# Replacements in a minibinder against Immunity protein 50

The target is Immunity protein 50 of a polymorphic toxin system from Bacteroidota.

Target sequence, possibly a single domain of the protein: MTVNKIISTITENLIKYPNIKFEIANDDELNIFKENNDGFDICIQTADRENTMYFDKFHWHYDNNEEETNEMLDQLIFALAGISRIKEISRNGKAFKWTLQIQDKENIWHDNGTMGIMNFNFFSKAEIKYYQNNLLPKEKLFEDTYEEQ

Starting binder sequence: MSYFEEVVSVIRKYADEEEFEEVLNFALRALELSGGEVLVPIKERGNTATIIFDYYDEDGEPRIKTYYLSQ

The predicted pose of the binder on its target:
């Protein structure tokens, strides 16, 4: 999938779900908005060599090739369906570390990447908050997988 | 423990001695260039790790540097 087609491919599928609100900026940025304060906004920024996907502050960089684009799209689906969530760690009201977690079919959460502010600040007595979307029906994703022969 | 120490721990786990010095020196340079704070996404998978430094270069432009480490 070329950079020019990533955003259009996603939005062509998003319009099937009228509850999902999204916006395109500058032809290279797709914003998908959280439903409530327990969720997180999603931003996809495309460029020639790489694409970046943000779950609020957490982000990952994907090279502009087929394998990594497919990975990004899978993670997008998991984020929209609440199969993934963001574990945010704060100290004194300031967040400094975010962990992406993905839920398996037994509803157990597994870490799938961490981003943090690298500095020399010591952290102890941290506050934890979880952010999770519910914009796509989770049952349809599992139903499709289960019916696979 | 600081997140810097967590980053160093991941580098040490997957890199050999020369690679460890290279990545550590870059992490320290990135901190110097970026006012003492650098965003660092990390993903570990099996015997490999991907470490990304989101930093600012000498001209103040945002850059990334990616290391693919395997042991």
């Amino acid at each position: 999938m070329t950079v020019n087609k990533i955003i259009s491919t996603i939005t062509e599928n998003l319009i099937k779900y009228p509850n999902i609100k999204f916006e395109i900026a500058n032809d290279d940025e797709l914003n998908i908005f959280k439903e409530n304060n327990d969720g997180f906004d999603i931003c996809i920024q495309t460029a020639d060599r790489e694409n970046t996907m943000y779950f609020d502050k957490f982000h990952w960089h994907y090279d502009n090739n087929e394998e990594e684009t497919n990975e990004m799209l899978d993670q997008l689906i998991f984020a929209l369906a609440g199969i993934s969530r963001i574990k945010e760690i704060s100290r004194n009201g300031k967040a400094f570390k975010w962990t992406l977690q993905i839920q398996d079919k037994e509803n157990i959460w597994h870490d799938n990447g961490t981003m943090g502010i690298m500095n020399f600040n010591f952290f102890s007595k941290a506050e934890i908050k979880y952010y999770q979307n519910n914009l796509l029906p989770k049952e349809k994703l599992f139903e499709d997988t289960y019916e696979e022969q | 423990m600081s997140y810097f120490e967590e980053v160093v721990s991941v580098i040490r786990k997957y890199a050999d001695e020369e690679e460890f010095e290279e990545v550590l020196n870059f992490a320290l340079r990135a901190l110097e260039l970026s006012g003492g704070e650098v965003l660092v996404p990390i993903k570990e998978r099996g015997n490999t790790a991907t470490i990304i430094f989101d930093y600012y270069d000498e001209d103040g432009e945002p850059r990334i540097k990616t290391y693919y480490l395997s042991q």

All structures and effects on binding described here come from computation, not experiment.

## Trial 1: Y3G/E6L

If the binder is given Y3G/E6L, it is expected to bind the target worse. In the binder's first helix, Y3 lies against target K97, T114 and G116 through M118, while E6 forms a salt bridge with K97. Glycine offers only a backbone hydrogen bond with target N119, and uncharged leucine merely grazes K97 and F123. Either loss could matter, and the starting sequence remains the working design.

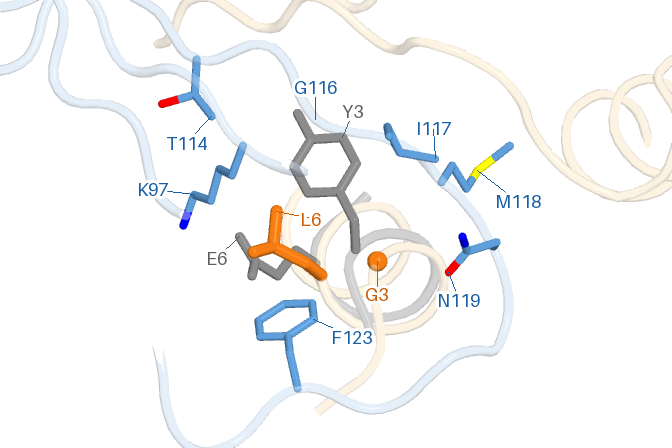
Y3G/E6L near target K97, T114 and G116 through N119, with old side chains gray, new ones orange and target residues blue. Dashes in these pictures mark polar contacts in a single prediction; the text follows the consensus of the predictions, so the two can differ.

## Trial 2: L39Y/T50I

There is reason to expect that L39Y/T50I makes binding neither stronger nor weaker. On the binder's first strand, tyrosine keeps the contact of L39 with target I117 and also reaches H59 and M115. On the second, isoleucine meets target W60 as T50 does. The wider contact brings no evident benefit, and the pair is set aside.

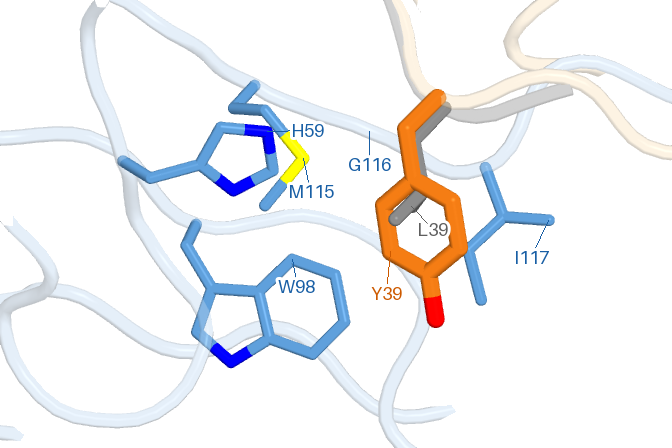
L39Y with target H59, M115 and I117.

## Trial 3: L31W/V38W

L31W/V38W seems to diminish predicted affinity greatly. Position 31, in the binder's second helix, still touches target M118 and F120, and position 38, on the first strand, keeps its backbone hydrogen bond with M118. However, binder A27 and F53 lose M118, and binder E37 loses its hydrogen bond to target N119. The bulky rings may crowd the space around M118, and neither is kept.

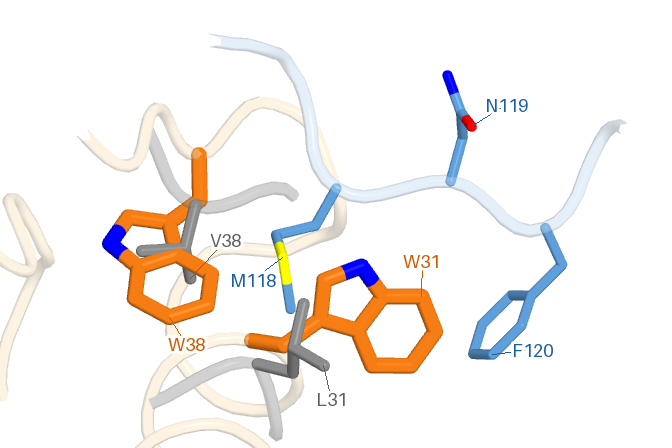
L31W/V38W with target M118, N119 and F120.

## Trial 4: I52A

Once it carries I52A, the binder is predicted to hold the target more loosely. I52, on the binder's second strand, rests against the rings of target W60 and H61, whereas alanine makes no lasting contact. A methyl group is probably too short to cover this surface, so the working design retains isoleucine.

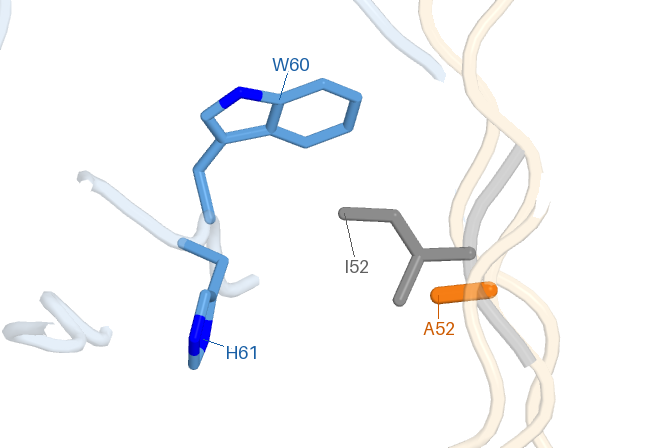
I52A with target W60 and H61.

## Trial 5: F4E

Here F4E is examined, and predicted binding is sharply diminished. F4, in the binder's first helix, nestles against target M118 and F120 and shares a backbone hydrogen bond with N119. The variant cannot be placed reliably on the target, so its contacts are unknown. A charge plausibly suits this nonpolar patch poorly, and the replacement is dropped.

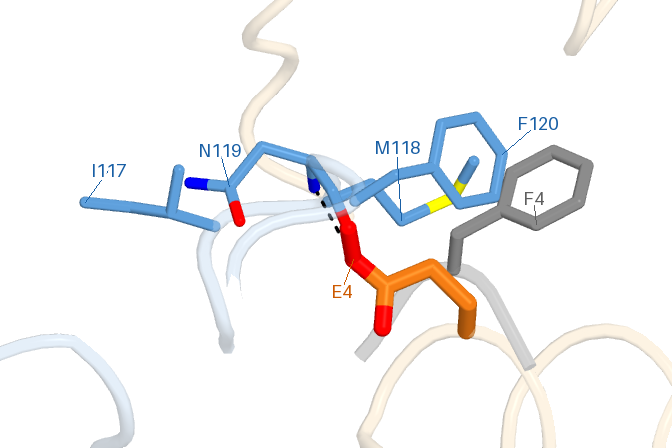
F4E with target I117 through F120.

## Trial 6: F4L/D54G

Given F4L/D54G, the binder is predicted to bind worse. Leucine still meets target M118 and F120 and also touches N119 and F122, but the hydrogen bonds from binder positions 4 and 37 to N119 disappear. On the second strand, glycine removes the hydrogen bonds from binder D54 to target H59 and H61. The effects cannot be separated, and neither replacement is carried forward.

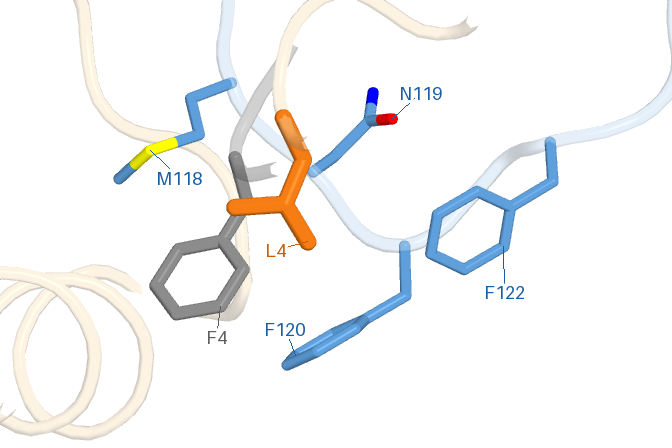
F4L with target M118, N119, F120 and F122.

## Trial 7: I52Y

There is reason to expect that I52Y weakens binding. Tyrosine keeps the isoleucine's contact with target H61 but not with W60, and binder T50 loses W60 as well. As with alanine, poorer coverage of this tryptophan is a plausible cause. The working design is unchanged.

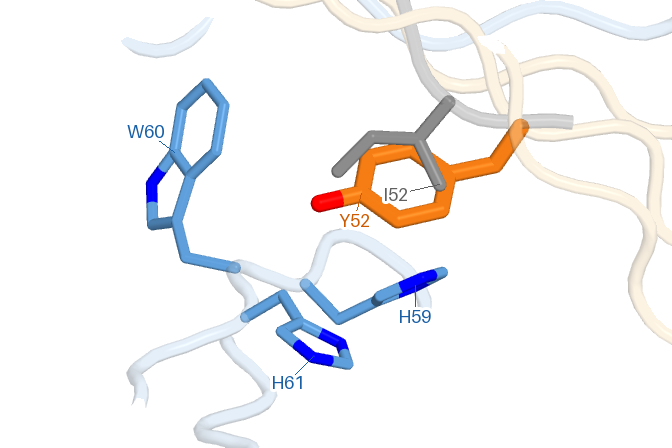
I52Y with target H59, W60 and H61.

## Trial 8: Y68V

Y68V seems to leave predicted affinity intact. Y68, on the binder's third strand, only brushes target D63, and valine has no persistent partner on the target. The position appears peripheral to the interface, and the replacement is not adopted.

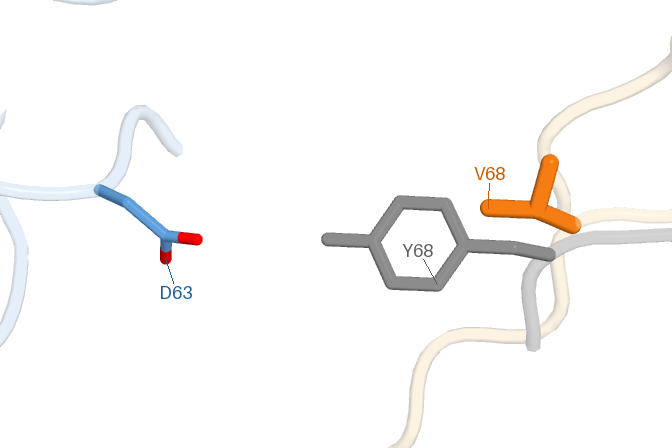
Y68V with target D63.

## Trial 9: Y3S

With Y3S in place, the binder is expected to bind more loosely. Serine forms hydrogen bonds with the backbone of target I117 and with N119, but gives up the ring's broad contact with K97, T114 and G116 through M118. In this background the new bonds apparently fail to compensate, perhaps because they must compete with water. The binder keeps Y3.

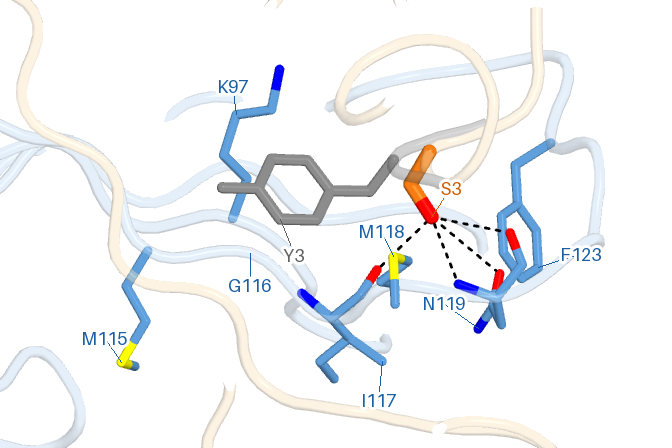
Y3S with target K97 and M115 through N119.

## Trial 10: E6Q/L31K

This trial examines E6Q/L31K, which greatly diminishes predicted binding. Glutamine reduces the salt bridge with target K97 to a hydrogen bond. Lysine stays beside target M118 but trades F120 for N119, while binder V7 and F53 lose M118 and binder E37 loses its hydrogen bond to N119. A charge may disturb the nonpolar cluster around M118, although its effect is not isolated. Both replacements are discarded.

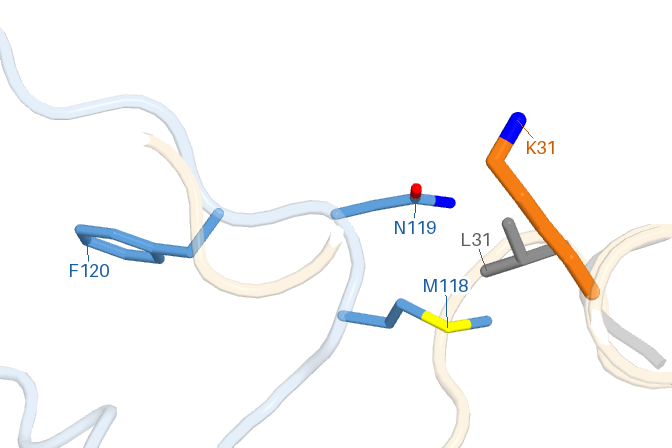
L31K with target M118, N119 and F120.

## Trial 11: P41L/I42Y

If the binder receives P41L/I42Y, it is expected to bind the target better. Both positions lie on its first strand, which pairs with a target strand. Leucine keeps the proline's contacts with target W60 and M115 and adds H59. Tyrosine preserves the backbone hydrogen bond with target T114 and now also leans against that residue.

Proline lacks a backbone NH and generally fits strands poorly, so its removal may help alongside the added contacts, but neither replacement can be credited alone. The gain comes despite the loss of the backbone bond between binder F4 and target N119. This variant becomes the working design.

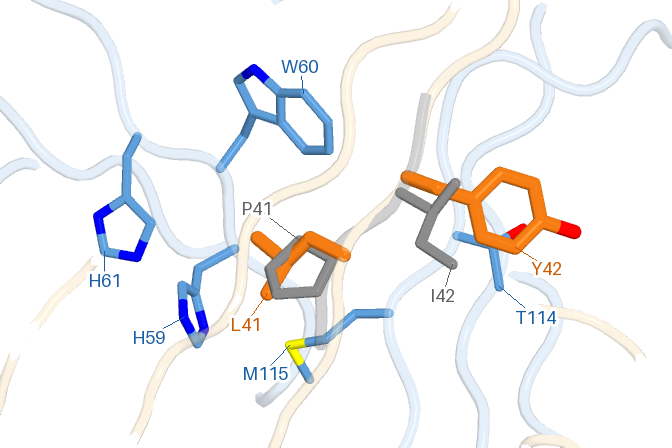
P41L/I42Y with target H59, W60, T114 and M115.

## Trial 12: E5L

E5L can be expected to make binding neither stronger nor weaker. In the working design, E5 of the first helix touches target F122, whereas leucine has no stable contact with the target. That interaction seems dispensable, and a more hydrophobic side chain does not necessarily engage a nearby ring. The binder keeps E5.

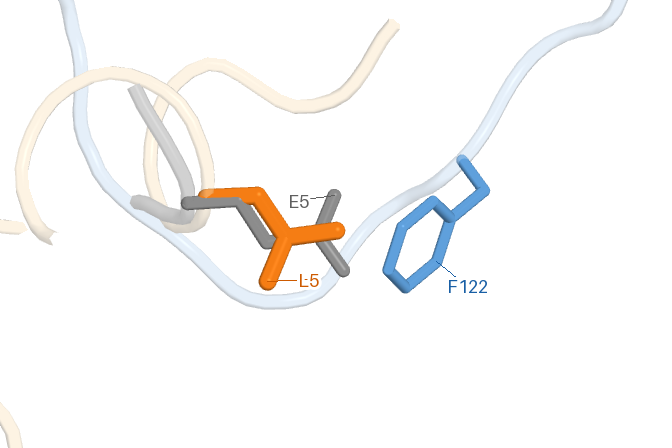
E5L with target F122.

## Trial 13: Y3N/V38A

Y3N/V38A appears to leave computed affinity intact. Asparagine gives up the tyrosine's contacts with target K97, T114, G116 and M118, but gains a hydrogen bond to N119 and a backbone bond with N121. Alanine preserves the backbone bond with target M118, and binder F4 regains its own with N119.

These bonds may offset the missing ring. Serine also forms new bonds yet fares worse, and the changed background and second replacement leave that difference unexplained. The pair is not adopted.

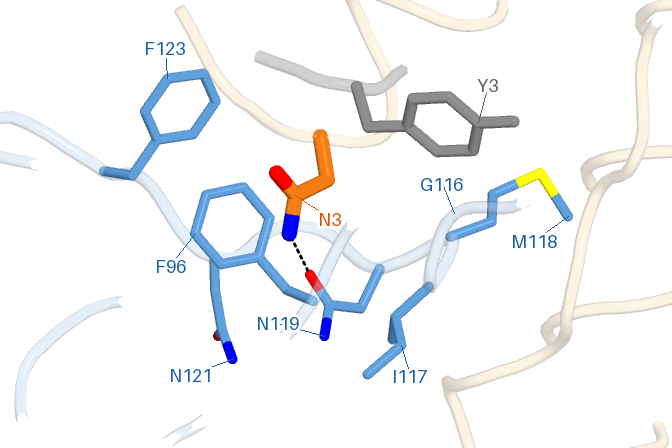
Y3N with target G116 through N119 and N121.

## Trial 14: F4I/L41I

Once F4I/L41I is introduced, the binder is predicted to bind about as before. Binder I4 covers target M118 and F120, as phenylalanine does, and reaches F122. Binder I41 matches the leucine's contacts with target H59, W60 and M115. Both sites seem to accept another sizeable nonpolar side chain, and the working design stays as it is.

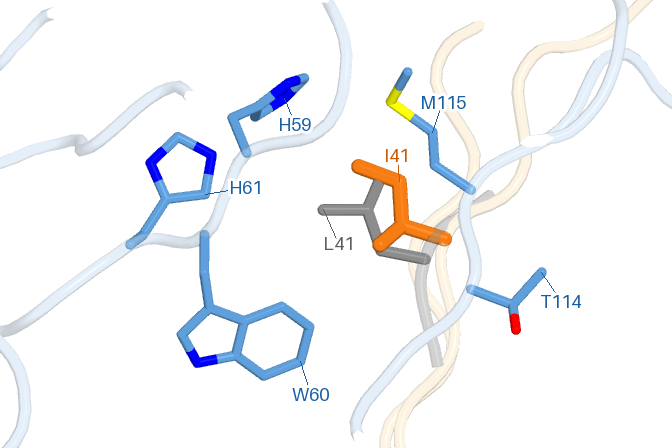
L41I with target H59, W60 and M115.

## Trial 15: D54E

Here D54E is examined, and predicted binding is enhanced. Glutamate keeps the aspartate's hydrogen bonds to target H59 and H61 and also lies against H59. Its extra methylene probably adds contact while leaving the carboxylate within reach of both histidines. Elsewhere, binder L28 comes to touch target F120. D54E joins P41L/I42Y in the working design.

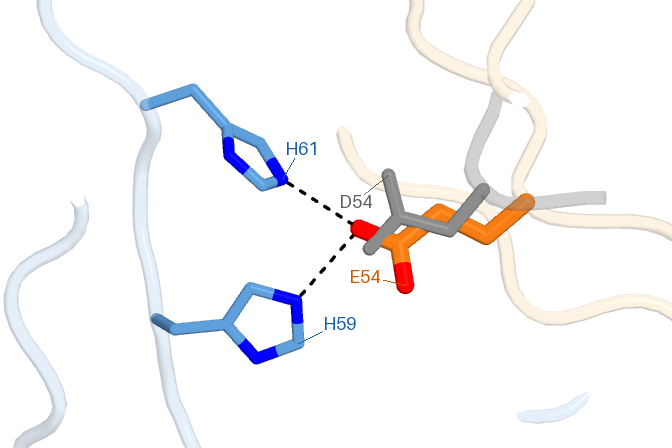
D54E with target H59 and H61.

## Trial 16: Y42F/I52F

Given Y42F/I52F, the binder is expected to bind no differently. Binder F42 retains both the backbone bond and the packing with target T114, suggesting that the hydroxyl is unnecessary. Binder F52 touches target W60 and H61, as isoleucine does. A ring can therefore fit at position 52, and tyrosine's poorer result may reflect its hydroxyl, although the backgrounds differ. Neither replacement is kept.

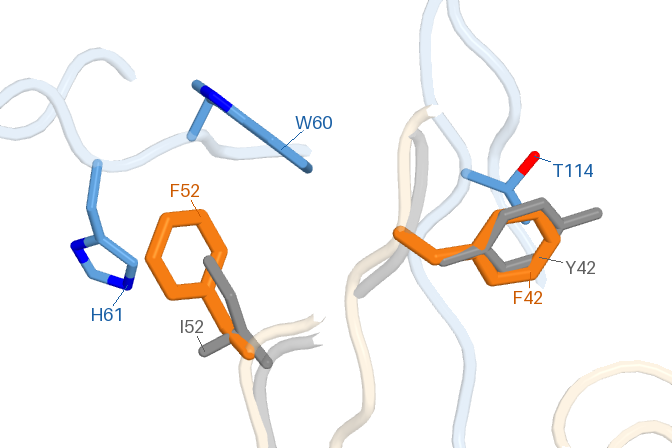
Y42F/I52F with target W60, H61 and T114.

## Trial 17: Y3F

There is reason to expect that Y3F neither strengthens nor weakens binding. Phenylalanine loses the hydrogen bond to the backbone of target G116 but still lies against K97, T114, G116 and M118, exchanging M115 for I117. The hydroxyl seems to contribute little overall, and the working design retains Y3.

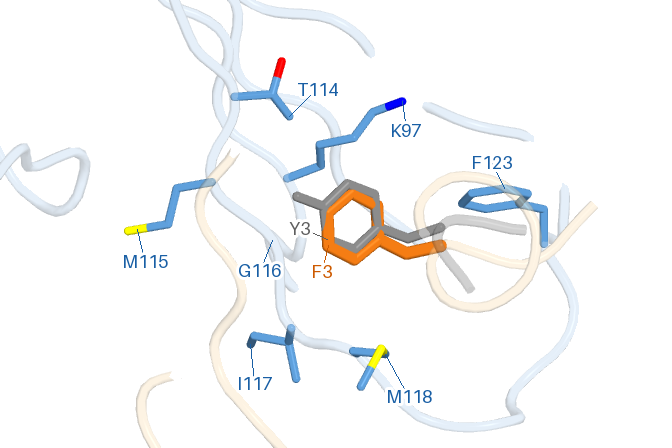
Y3F with target K97 and T114 through M118.

## The P41L/I42Y/D54E design

The best design overall carries P41L/I42Y/D54E. It is predicted to bind far better than the starting binder, and its interface is modelled with confidence.

Final binder sequence: MSYFEEVVSVIRKYADEEEFEEVLNFALRALELSGGEVLVLYKERGNTATIIFEYYDEDGEPRIKTYYLSQ

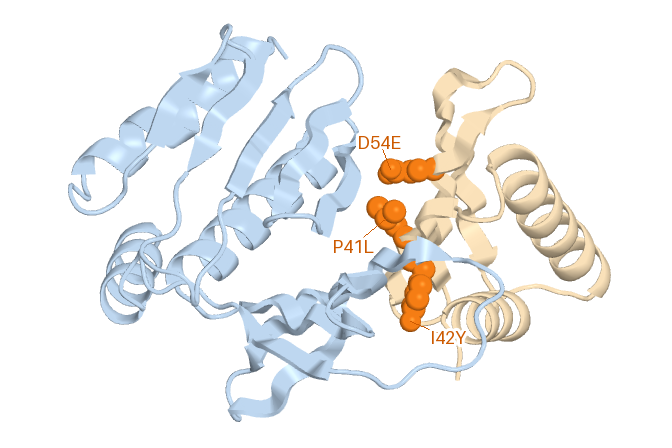
The final complex, with the target pale blue, the binder pale orange and the side chains of P41L/I42Y/D54E as orange spheres.

## What the target wants from a binder

The predictions favor a binder whose first strand pairs with the target, through backbone hydrogen bonds from positions 38, 40 and 42 to target M118, G116 and T114. Around target M118 and F120 they favor a nonpolar cluster, with phenylalanine or isoleucine at binder position 4 and leucine at 31. Position 3 accepts tyrosine or phenylalanine, and asparagine is tolerated alongside V38A. Binder E6 supplies a salt bridge to target K97, although its value is never tested alone.

Around target H59, W60 and H61, the favored binder residues are leucine or isoleucine at 41, isoleucine or phenylalanine at 52, and glutamate in preference to aspartate at 54. The preference at 41 is seen only together with an aromatic residue at 42, beside target T114.

The predictions most strongly disfavor glutamate at binder position 4 and the paired replacements that bring lysine or tryptophans next to target M118. They also argue against serine at 3, alanine or tyrosine at 52, and the pairs that put glycine at 3 or 54.